The target is an AlpA family transcriptional regulator from Nitrosomonas.

Target sequence: MKFTQVLLRLNDVLSLRGLRKSQHYEDIQNGLFTHPVKIGSRASAWPEHEVAAINAARIAGMTDDEIRELVMKLEAARKVATLDDCHDCHCLRQFLPTSQMKPVQVVKEV

Starting nanobody, numbered sequentially rather than by an antibody scheme: EVQLQASGGGLVQPGGSLRLSCAASGIKVFLHDMSWYRQAPGKQREVVATINIVGRTEYQDSVEGRFTISRDMAKNTVYLQMNSLKPEDTAVYFCNAEDKYFTPSSYWGQGTQVTVSS

This is the structural model for those sequences.
């Protein structure tokens, strides 16, 4: 991915979510929002795209269980994006499904 | 059981528009990277548009500005709005859902034919 990542501090996140601090942290505890990233010894922030994605999921009417799955994927994506070669995004555009790119331990031809 | 059902193809004149639909079951479109691919006769299948789980879109250079990918969670459906269609857009269009985060998987729908011809 080639995009600028923006980190939001707590007050901005609360404003964008329309929530008070206690509910925001309760949501984190319940798996309904992502954990902050550290940006200093006493400073925490959230990627803007995670705030936007979870807001979009709420607007779309996703259930709490679906939002928990989204949150897990968003946090996993932090590590995948760190490990991914950005140039692989272009290589994936040329993938041919009949050659059957197989995810780990999954075999599909159709 | 995952199924992706693509529809909305057809015959259209150059400059026309079509909207493709990919109705999903067994997965949620907001929880997967969703893509449209196309394959013209004798050519390799190529990615046309992608929308990832955070809603970010990417387009093949030849369609950027003309095609728009979008999602509707209530209908669990992904769309490809195709405007200003050209003869070189003629292909079978396929819907793809990919999960690369926990249990890597990739699902494909049946194609829908788009033909752009005078």
């Amino acid at each position: 991915m080639k995009f600028t990542q923006v980190l939001l501090r707590l007050n901005d996140v609360l404003s964008l979510r329309g929530l008070r601090k206690s509910q925001h942290y309760e949501d984190i505890q319940n798996g309904l929002f992502t954990h902050p990233v550290k940006i200093g010894s006493r400073a925490s922030a959230w990627p803007e795209h995670e705030v936007a994605a979870i807001n979009a999921a709420r607007i779309a009417g996703m259930t709490d269980d679906e939002i928990r799955e989204l949150v897990m994927k968003l946090e996993a994506a932090r590590k995948v994006a760190t490990l991914d070669d950005c140039h692989d995004c272009h290589c994936l555009r040329q993938f041919l499904p009949t050659s059957q790119m197989k995810p780990v331990q999954v075999v599909k031809e159709v | 059981e995952v199924q992706l059902q693509a529809s909305g193809g057809g015959l259209v004149q150059p400059g026309g528009s079509l909207r493709l639909s990919c109705a999903a079951s067994g997965i949620k479109v907001f929880l997967h990277d969703m893509s449209w691919y196309r394959q013209a006769p004798g050519k390799q299948r190529e990615v046309v548009a992608t929308i990832n789980i955070v809603g970010r879109t990417e387009y093949q250079d030849s369609v950027e500005g003309r095609f728009t990918i979008s999602r509707d969670m209530a209908k669990n459906t992904v769309y490809l709005q195709m405007n200003s269609l050209k003869p070189e857009d003629t292909a079978v269009y396929f819907c793809n859902a990919e999960d690369k985060y926990f249990t890597p998987s990739s699902y494909w729908g049946q194609g829908t034919q788009v033909t752009v011809s005078s």

All structures and outcomes here are computed rather than measured, with each effect read from a comparison of predicted interfaces.

The first candidate is H32Y, in CDR1, and its predicted binding outlook is neutral. The binder's His32 only grazes target Lys73, and tyrosine does the same. The pose shifts, but the larger ring finds no new partner, so the starting design remains the reference, the best design so far and the one on which the next candidate is built.

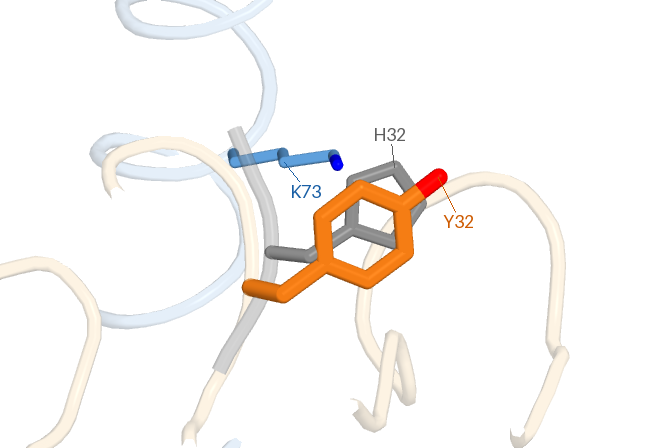
H32Y beside target Lys73, with the old side chain in gray, the new one in orange and the target in blue. Dashes in these pictures mark polar contacts in a single prediction; the text counts only contacts that most of the models share.

When L31Q, Y59F and P104A are applied, modelled contact with the target should weaken greatly. In the reference, CDR1's Leu31 lies against target Met62, Glu69 and Leu70 and has a backbone hydrogen bond to target Lys73, while the other two positions make no lasting contact. The candidate cannot be placed reliably. A polar amide in that greasy site is my suspect, though the mutations are not separated.

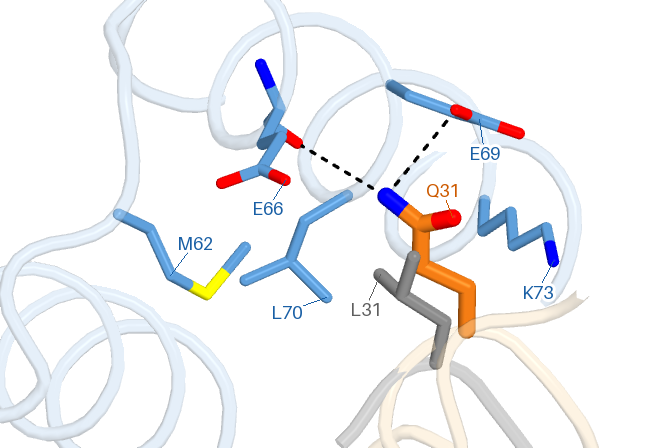
L31Q among target Met62, Glu66, Glu69, Leu70 and Lys73.

Against the reference, F102L is predicted to win on binding by a wide margin. In CDR3, Phe102 rests on target Met72, Lys73 and Ala76; leucine keeps the first two. The pose moves, and binder Phe30 leaves target Ala57. Those losses hardly explain a gain, although a smaller hydrophobe may let the loop settle better against the helix. F102L is carried forward.

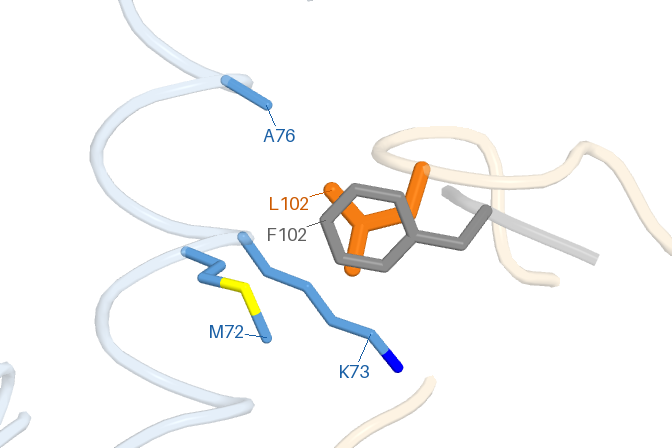
F102L with target Met72, Lys73 and Ala76.

Following S105R, the modelled complex shows essentially unchanged binding. Neither serine nor arginine at this CDR3 position engages the target consistently, so although the pose shifts, the added charge has no evident partner. The reference keeps Ser105.

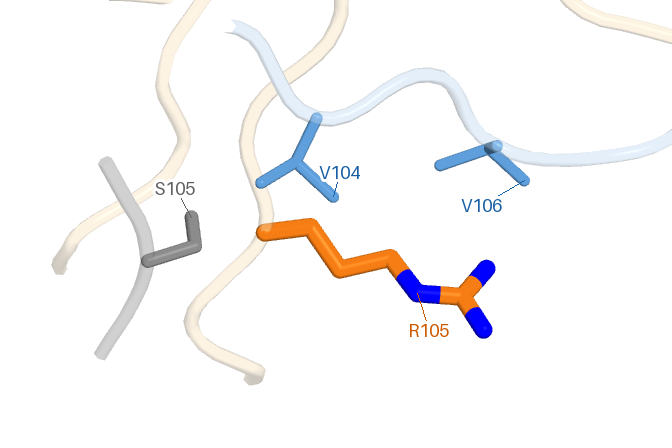
S105R with target Val104 and Val106.

The combination of T57Y, D99Y and Y101W sharply reduces predicted affinity. In the reference's CDR3, Asp99 forms a salt bridge with target Lys73 and Tyr101 lies over target Lys73 and Ala77, whereas CDR2's Thr57 merely brushes target Met1 and Phe3. No dependable pose emerges. Removing the charge partner while crowding the lysine with larger rings could account for that, but no single mutation can be blamed.

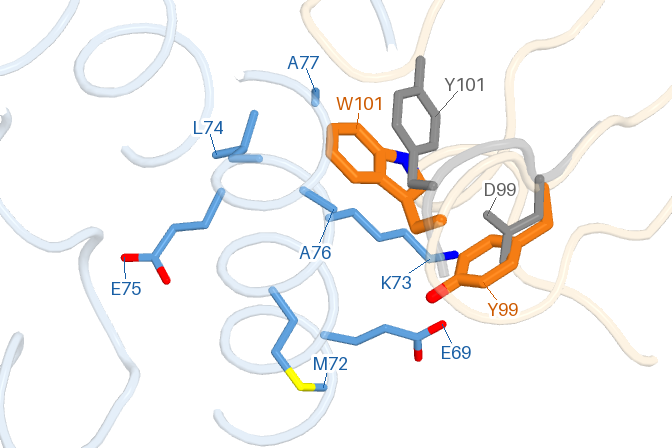
Y101W and D99Y laid onto the reference pose, with target Glu69 and Met72 through Ala77.

With D99Q alone, the binder's predicted hold on the target loosens drastically. Glutamine can still form hydrogen bonds, but it cannot replace the salt bridge to target Lys73, and the binder's placement becomes uncertain. This suggests that polarity alone is insufficient at position 99.

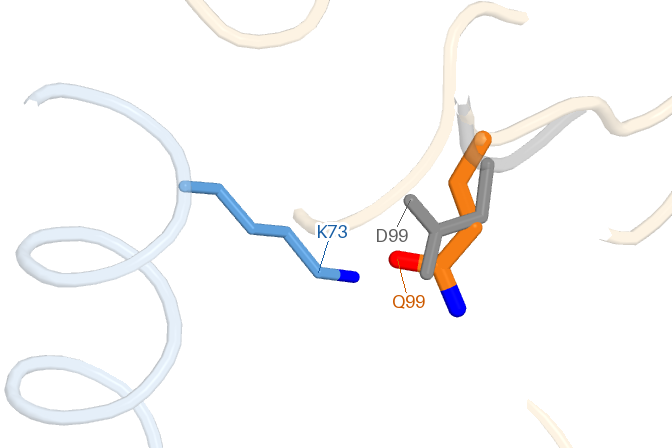
D99Q laid onto the reference pose, beside target Lys73.

For R56M, L102F and Y107D together, the computed binding outlook is strongly negative. CDR2's Arg56 touches target Phe3 and His49 and hydrogen-bonds to the histidine; methionine retains only Phe3. The restored Phe102 meets target Met72 and Lys73 as leucine does, and binder position 107 has no steady partner either way. Binder Val54 also slips off target Ala53. Undoing the earlier gain probably contributes, as may the CDR2 losses.

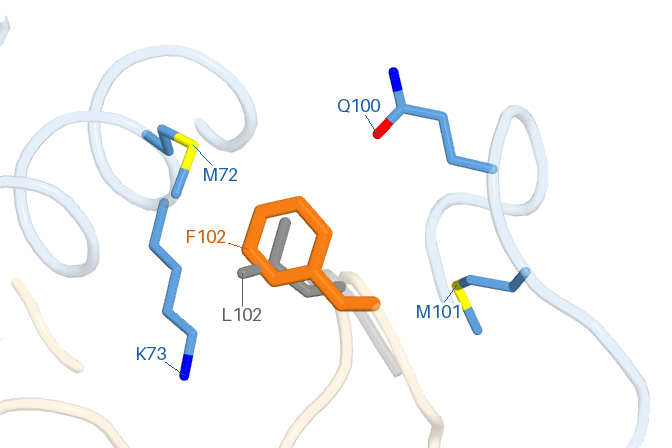
L102F, with the reference laid onto the new pose, near target Met72, Lys73, Gln100 and Met101.

When L102E is applied, contact with the target is expected to weaken severely. A carboxylate near target Lys73 might seem attractive, but the glutamate only leans on that lysine, without a salt bridge, and gives up leucine's contact with target Met72. In the shifted pose, binder Tyr101 loses the lysine too. Position 102 appears to need nonpolar surface.

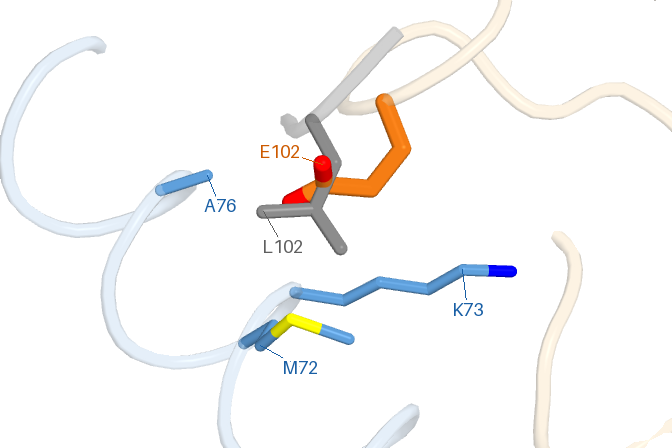
L102E with target Met72, Lys73 and Ala76.

Against the reference, the candidate bearing H32L, Y101F and S105A loses heavily on predicted binding. Without its hydroxyl, the ring at binder position 101 stays on target Lys73 but trades target Ala77 for Ala76. Leu32 loses histidine's glancing contact with that lysine, position 105 stays unengaged, and binder Val54 leaves target Ala53. The rearrangement thus reaches CDR2, though which mutation drives it is unresolved.

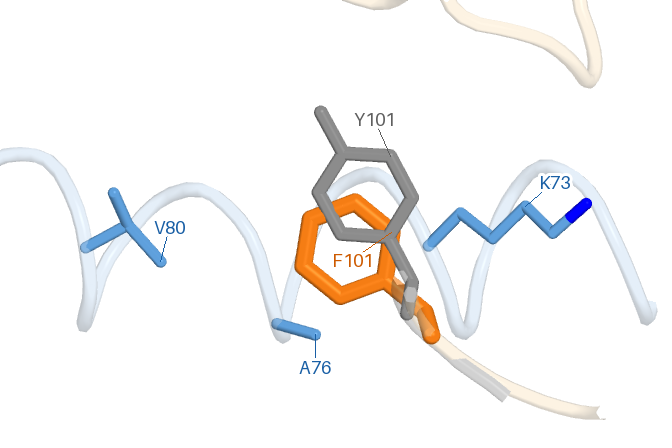
Y101F, with the reference laid onto the new pose, near target Lys73, Ala76 and Val80.

Following L31S, L102M and Y107K, the modelled complex shows badly impaired binding. Ser31 keeps the backbone hydrogen bond and sits against target Lys73, but abandons target Met62, Glu69 and Leu70. Met102 preserves leucine's partners, Lys107 finds no stable one, and binder Val54 again loses target Ala53. The missing hydrophobic packing at 31 is the most plausible cause, without being isolated.

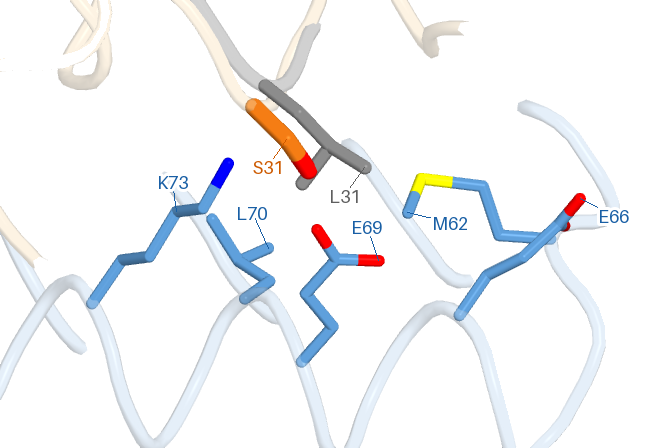
L31S among target Met62, Glu66, Glu69, Leu70 and Lys73.

The D99S substitution greatly reduces computed affinity. The salt bridge to target Lys73 is again removed, and again there is no trustworthy pose. Since a small polar residue fails as the longer glutamine does, I infer that the negative charge is what matters.

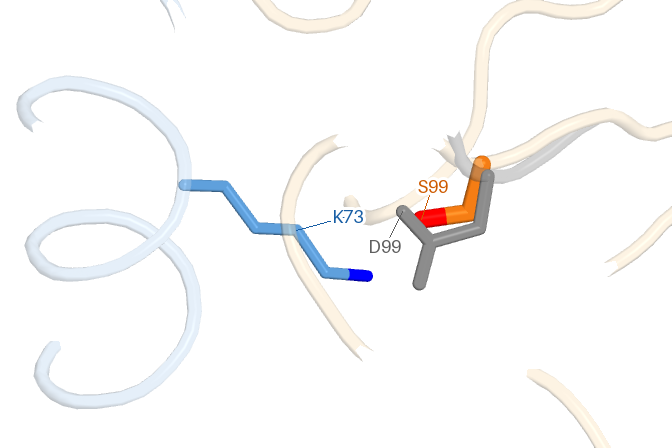
D99S laid onto the reference pose, beside target Lys73.

With K28S, the predicted hold on the target is about the same. CDR1's Lys28 lies against target Glu66 and forms a salt bridge with it; serine gives up both interactions as the pose adjusts. Salt bridges evidently differ in value, and this one may barely repay the cost of desolvating its charges. The reference retains Lys28.

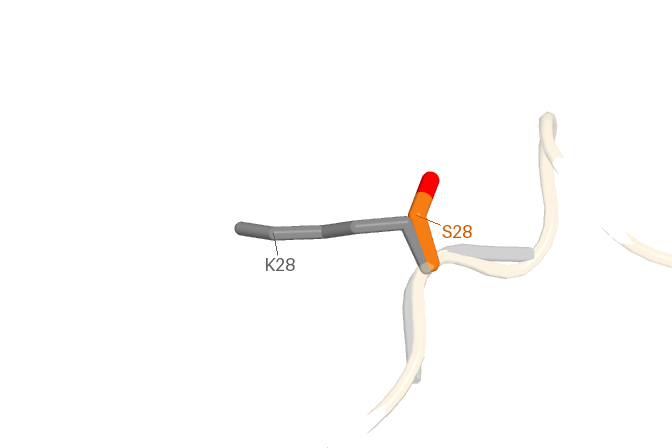
K28S, with the reference laid onto the new pose and no target residue near enough to draw.

For L31F, the predicted binding outlook is strongly negative. Phenylalanine keeps leucine's partners and the backbone hydrogen bond, and adds packing on target Glu66 and Lys73, while binder Tyr101 gains target Ala76. But binder Phe30 comes off target Met62, and binder Val54 off target Ala53. The ring seems to gain its local contacts by disturbing the fit elsewhere.

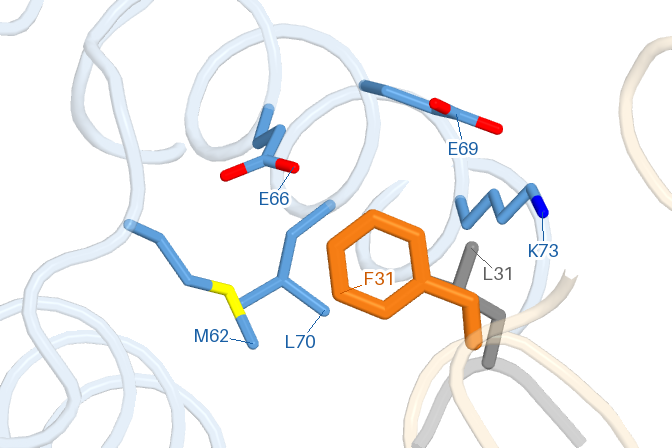
L31F among target Met62, Glu66, Glu69, Leu70 and Lys73.

When L31N, S106Q and Y107D are applied, modelled contact with the target should weaken. Asn31 keeps target Leu70 and the backbone bond to target Lys73, and adds a hydrogen bond to the backbone of target Glu66, but loses target Met62 and Glu69. The two CDR3 positions have no steady contact before or after. The new bond may partly offset the lost packing, since this setback is milder than the others involving position 31.

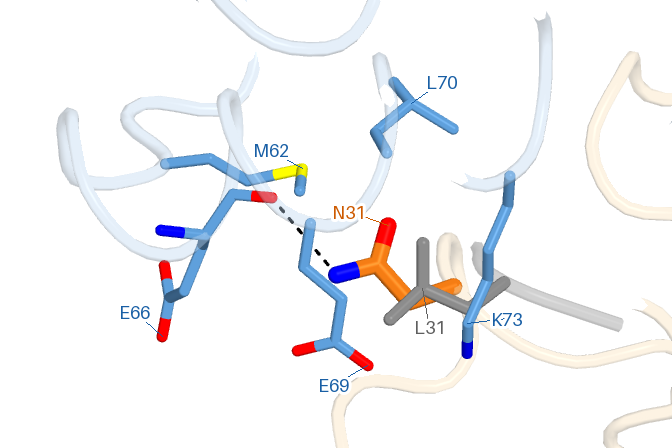
L31N among target Met62, Glu66, Glu69, Leu70 and Lys73.

Against the reference, Y101A is predicted to lose badly on binding. Alanine removes the ring that covers target Lys73 and Ala77, and the complex no longer has a well-defined arrangement. As a lone mutation, it is the cleanest evidence that the binder depends on the Tyr101 side chain, probably for its broad packing surface.

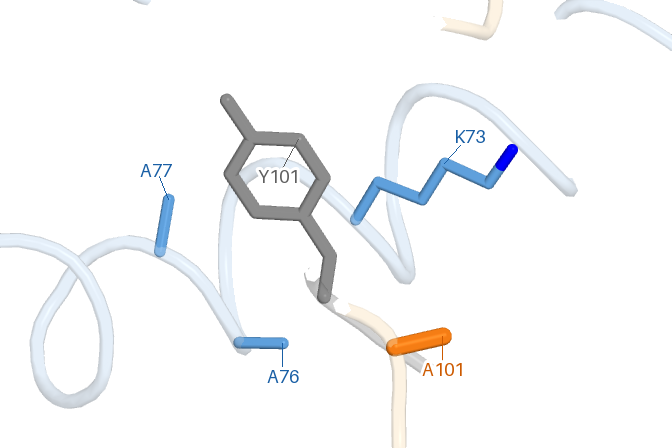
Y101A laid onto the reference pose, with target Lys73, Ala76 and Ala77.

Following H32Y, P104K and S105A, the modelled complex shows improved binding. Tyr32 only skims target Lys73, as histidine does, and binder positions 104 and 105 remain without steady partners. The pose shifts, however, and binder Asp99 now packs against that lysine as well as pairing with its charge. Replacing proline may let CDR3 relax, but credit cannot be assigned, even though H32Y alone is neutral in the starting design. All three mutations join F102L in the reference.

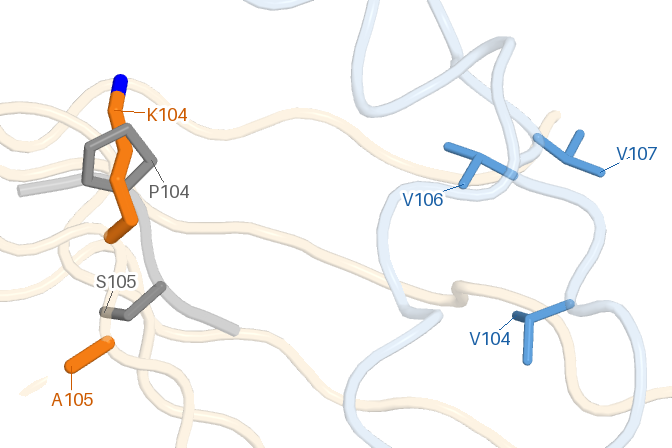
P104K and S105A with target Val104, Val106 and Val107.

The combination of L31V, I53R and Y101W steeply reduces predicted affinity. In the new reference, CDR2's Ile53 nestles against target Leu70, Lys73 and Leu74, and binder Tyr101 also reaches target Leu83. The candidate yields no convincing pose. Arginine would bring positive charge to a largely nonpolar patch beside a lysine, valine would shorten the reach of position 31, and tryptophan may be too bulky; any of these could be responsible.

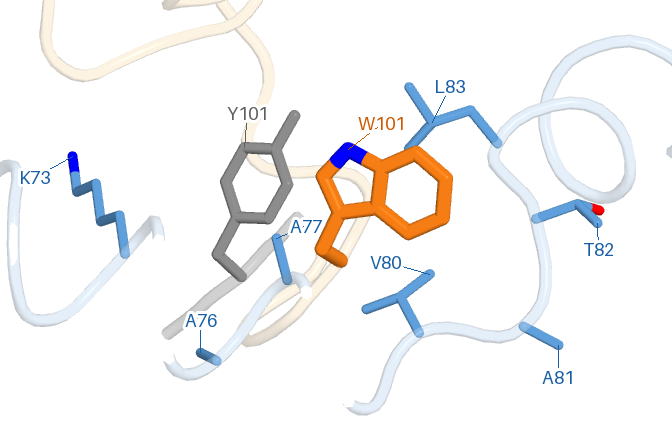
Y101W laid onto the reference pose, with target residues including Lys73, Ala76, Ala77 and Leu83.

With R56V, L102M and S106Q, the binder's computed hold loosens. Locally little changes: Val56 touches target Phe3 as arginine does, Met102 keeps target Met72 and Lys73, and binder position 106 stays unengaged. Yet in the shifted pose, binder Ile53 loses target Leu70 and binder Val54 loses target Ala53. Poorer seating of CDR2 may explain the decline, whichever mutation causes it.

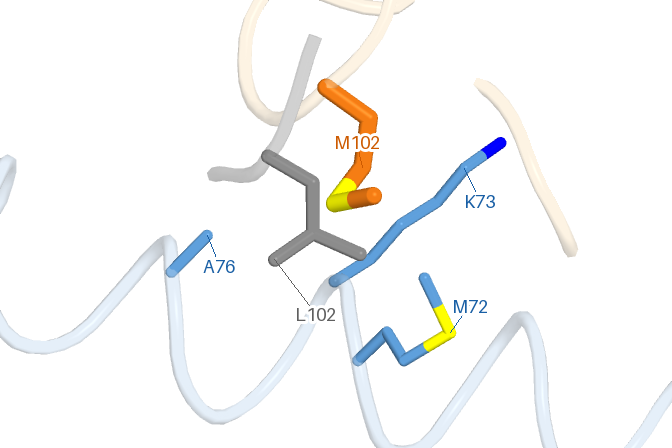
L102M with target Met72, Lys73 and Ala76.

For L31A, N52Y and Y101R, the predicted binding outlook is strongly negative. The binder cannot be positioned with confidence, so only the old contacts guide us. Alanine would strip most of the side chain from the site at target Met62, Glu69 and Leu70, and arginine would replace the ring on target Lys73 with a like charge. CDR2's Asn52 only brushes target Leu83, leaving the tyrosine's part unclear.

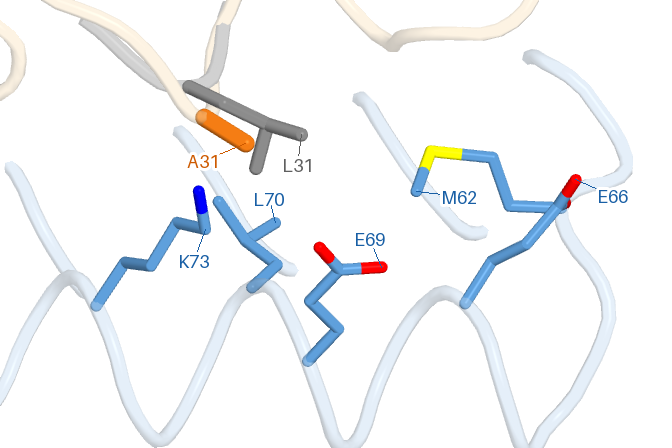
L31A among target Met62, Glu66, Glu69, Leu70 and Lys73.

The best design overall carries H32Y, F102L, P104K and S105A. Its interface is confidently modelled, and its predicted binding is far better than that of the starting nanobody.

Final sequence: EVQLQASGGGLVQPGGSLRLSCAASGIKVFLYDMSWYRQAPGKQREVVATINIVGRTEYQDSVEGRFTISRDMAKNTVYLQMNSLKPEDTAVYFCNAEDKYLTKASYWGQGTQVTVSS

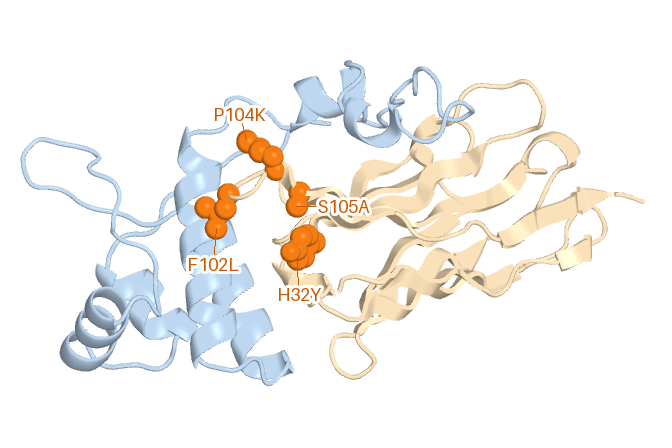
The whole final complex, with the target in pale blue, the binder in pale orange and the side chains that differ from the start as orange spheres.

The predictions favor a binder organized around target Lys73 and the nonpolar helical surface beside it. Binder position 99 should supply a negative charge, as aspartate does, and position 101 a tyrosine to cover that lysine and target Ala77 and Leu83. Alanine at 101 is damaging alone; phenylalanine, tryptophan and arginine appear only in combinations, all unfavorable. Leucine is the preferred residue of those tried at both 31, against target Met62, Glu69 and Leu70, and 102, against target Met72 and Lys73. Phenylalanine does much worse at either, as does glutamate at 102, and every candidate with a smaller or polar residue at 31 loses ground.

Around this core, the favored models keep binder Phe30 and framework Met73 on target Ala60 and Met62, binder Ile53 on target Leu70, Lys73 and Leu74, binder Val54 on target His49 and Ala53, and binder Arg56 on target Phe3, although none is tested alone. Binder positions 28, 32 and 105 look more tolerant, and 104 accepts lysine in combination. The predictions argue against neutralizing Asp99, trimming the hydrophobic anchors, or adding bulk that gains contacts at one site while lifting CDR2 from another.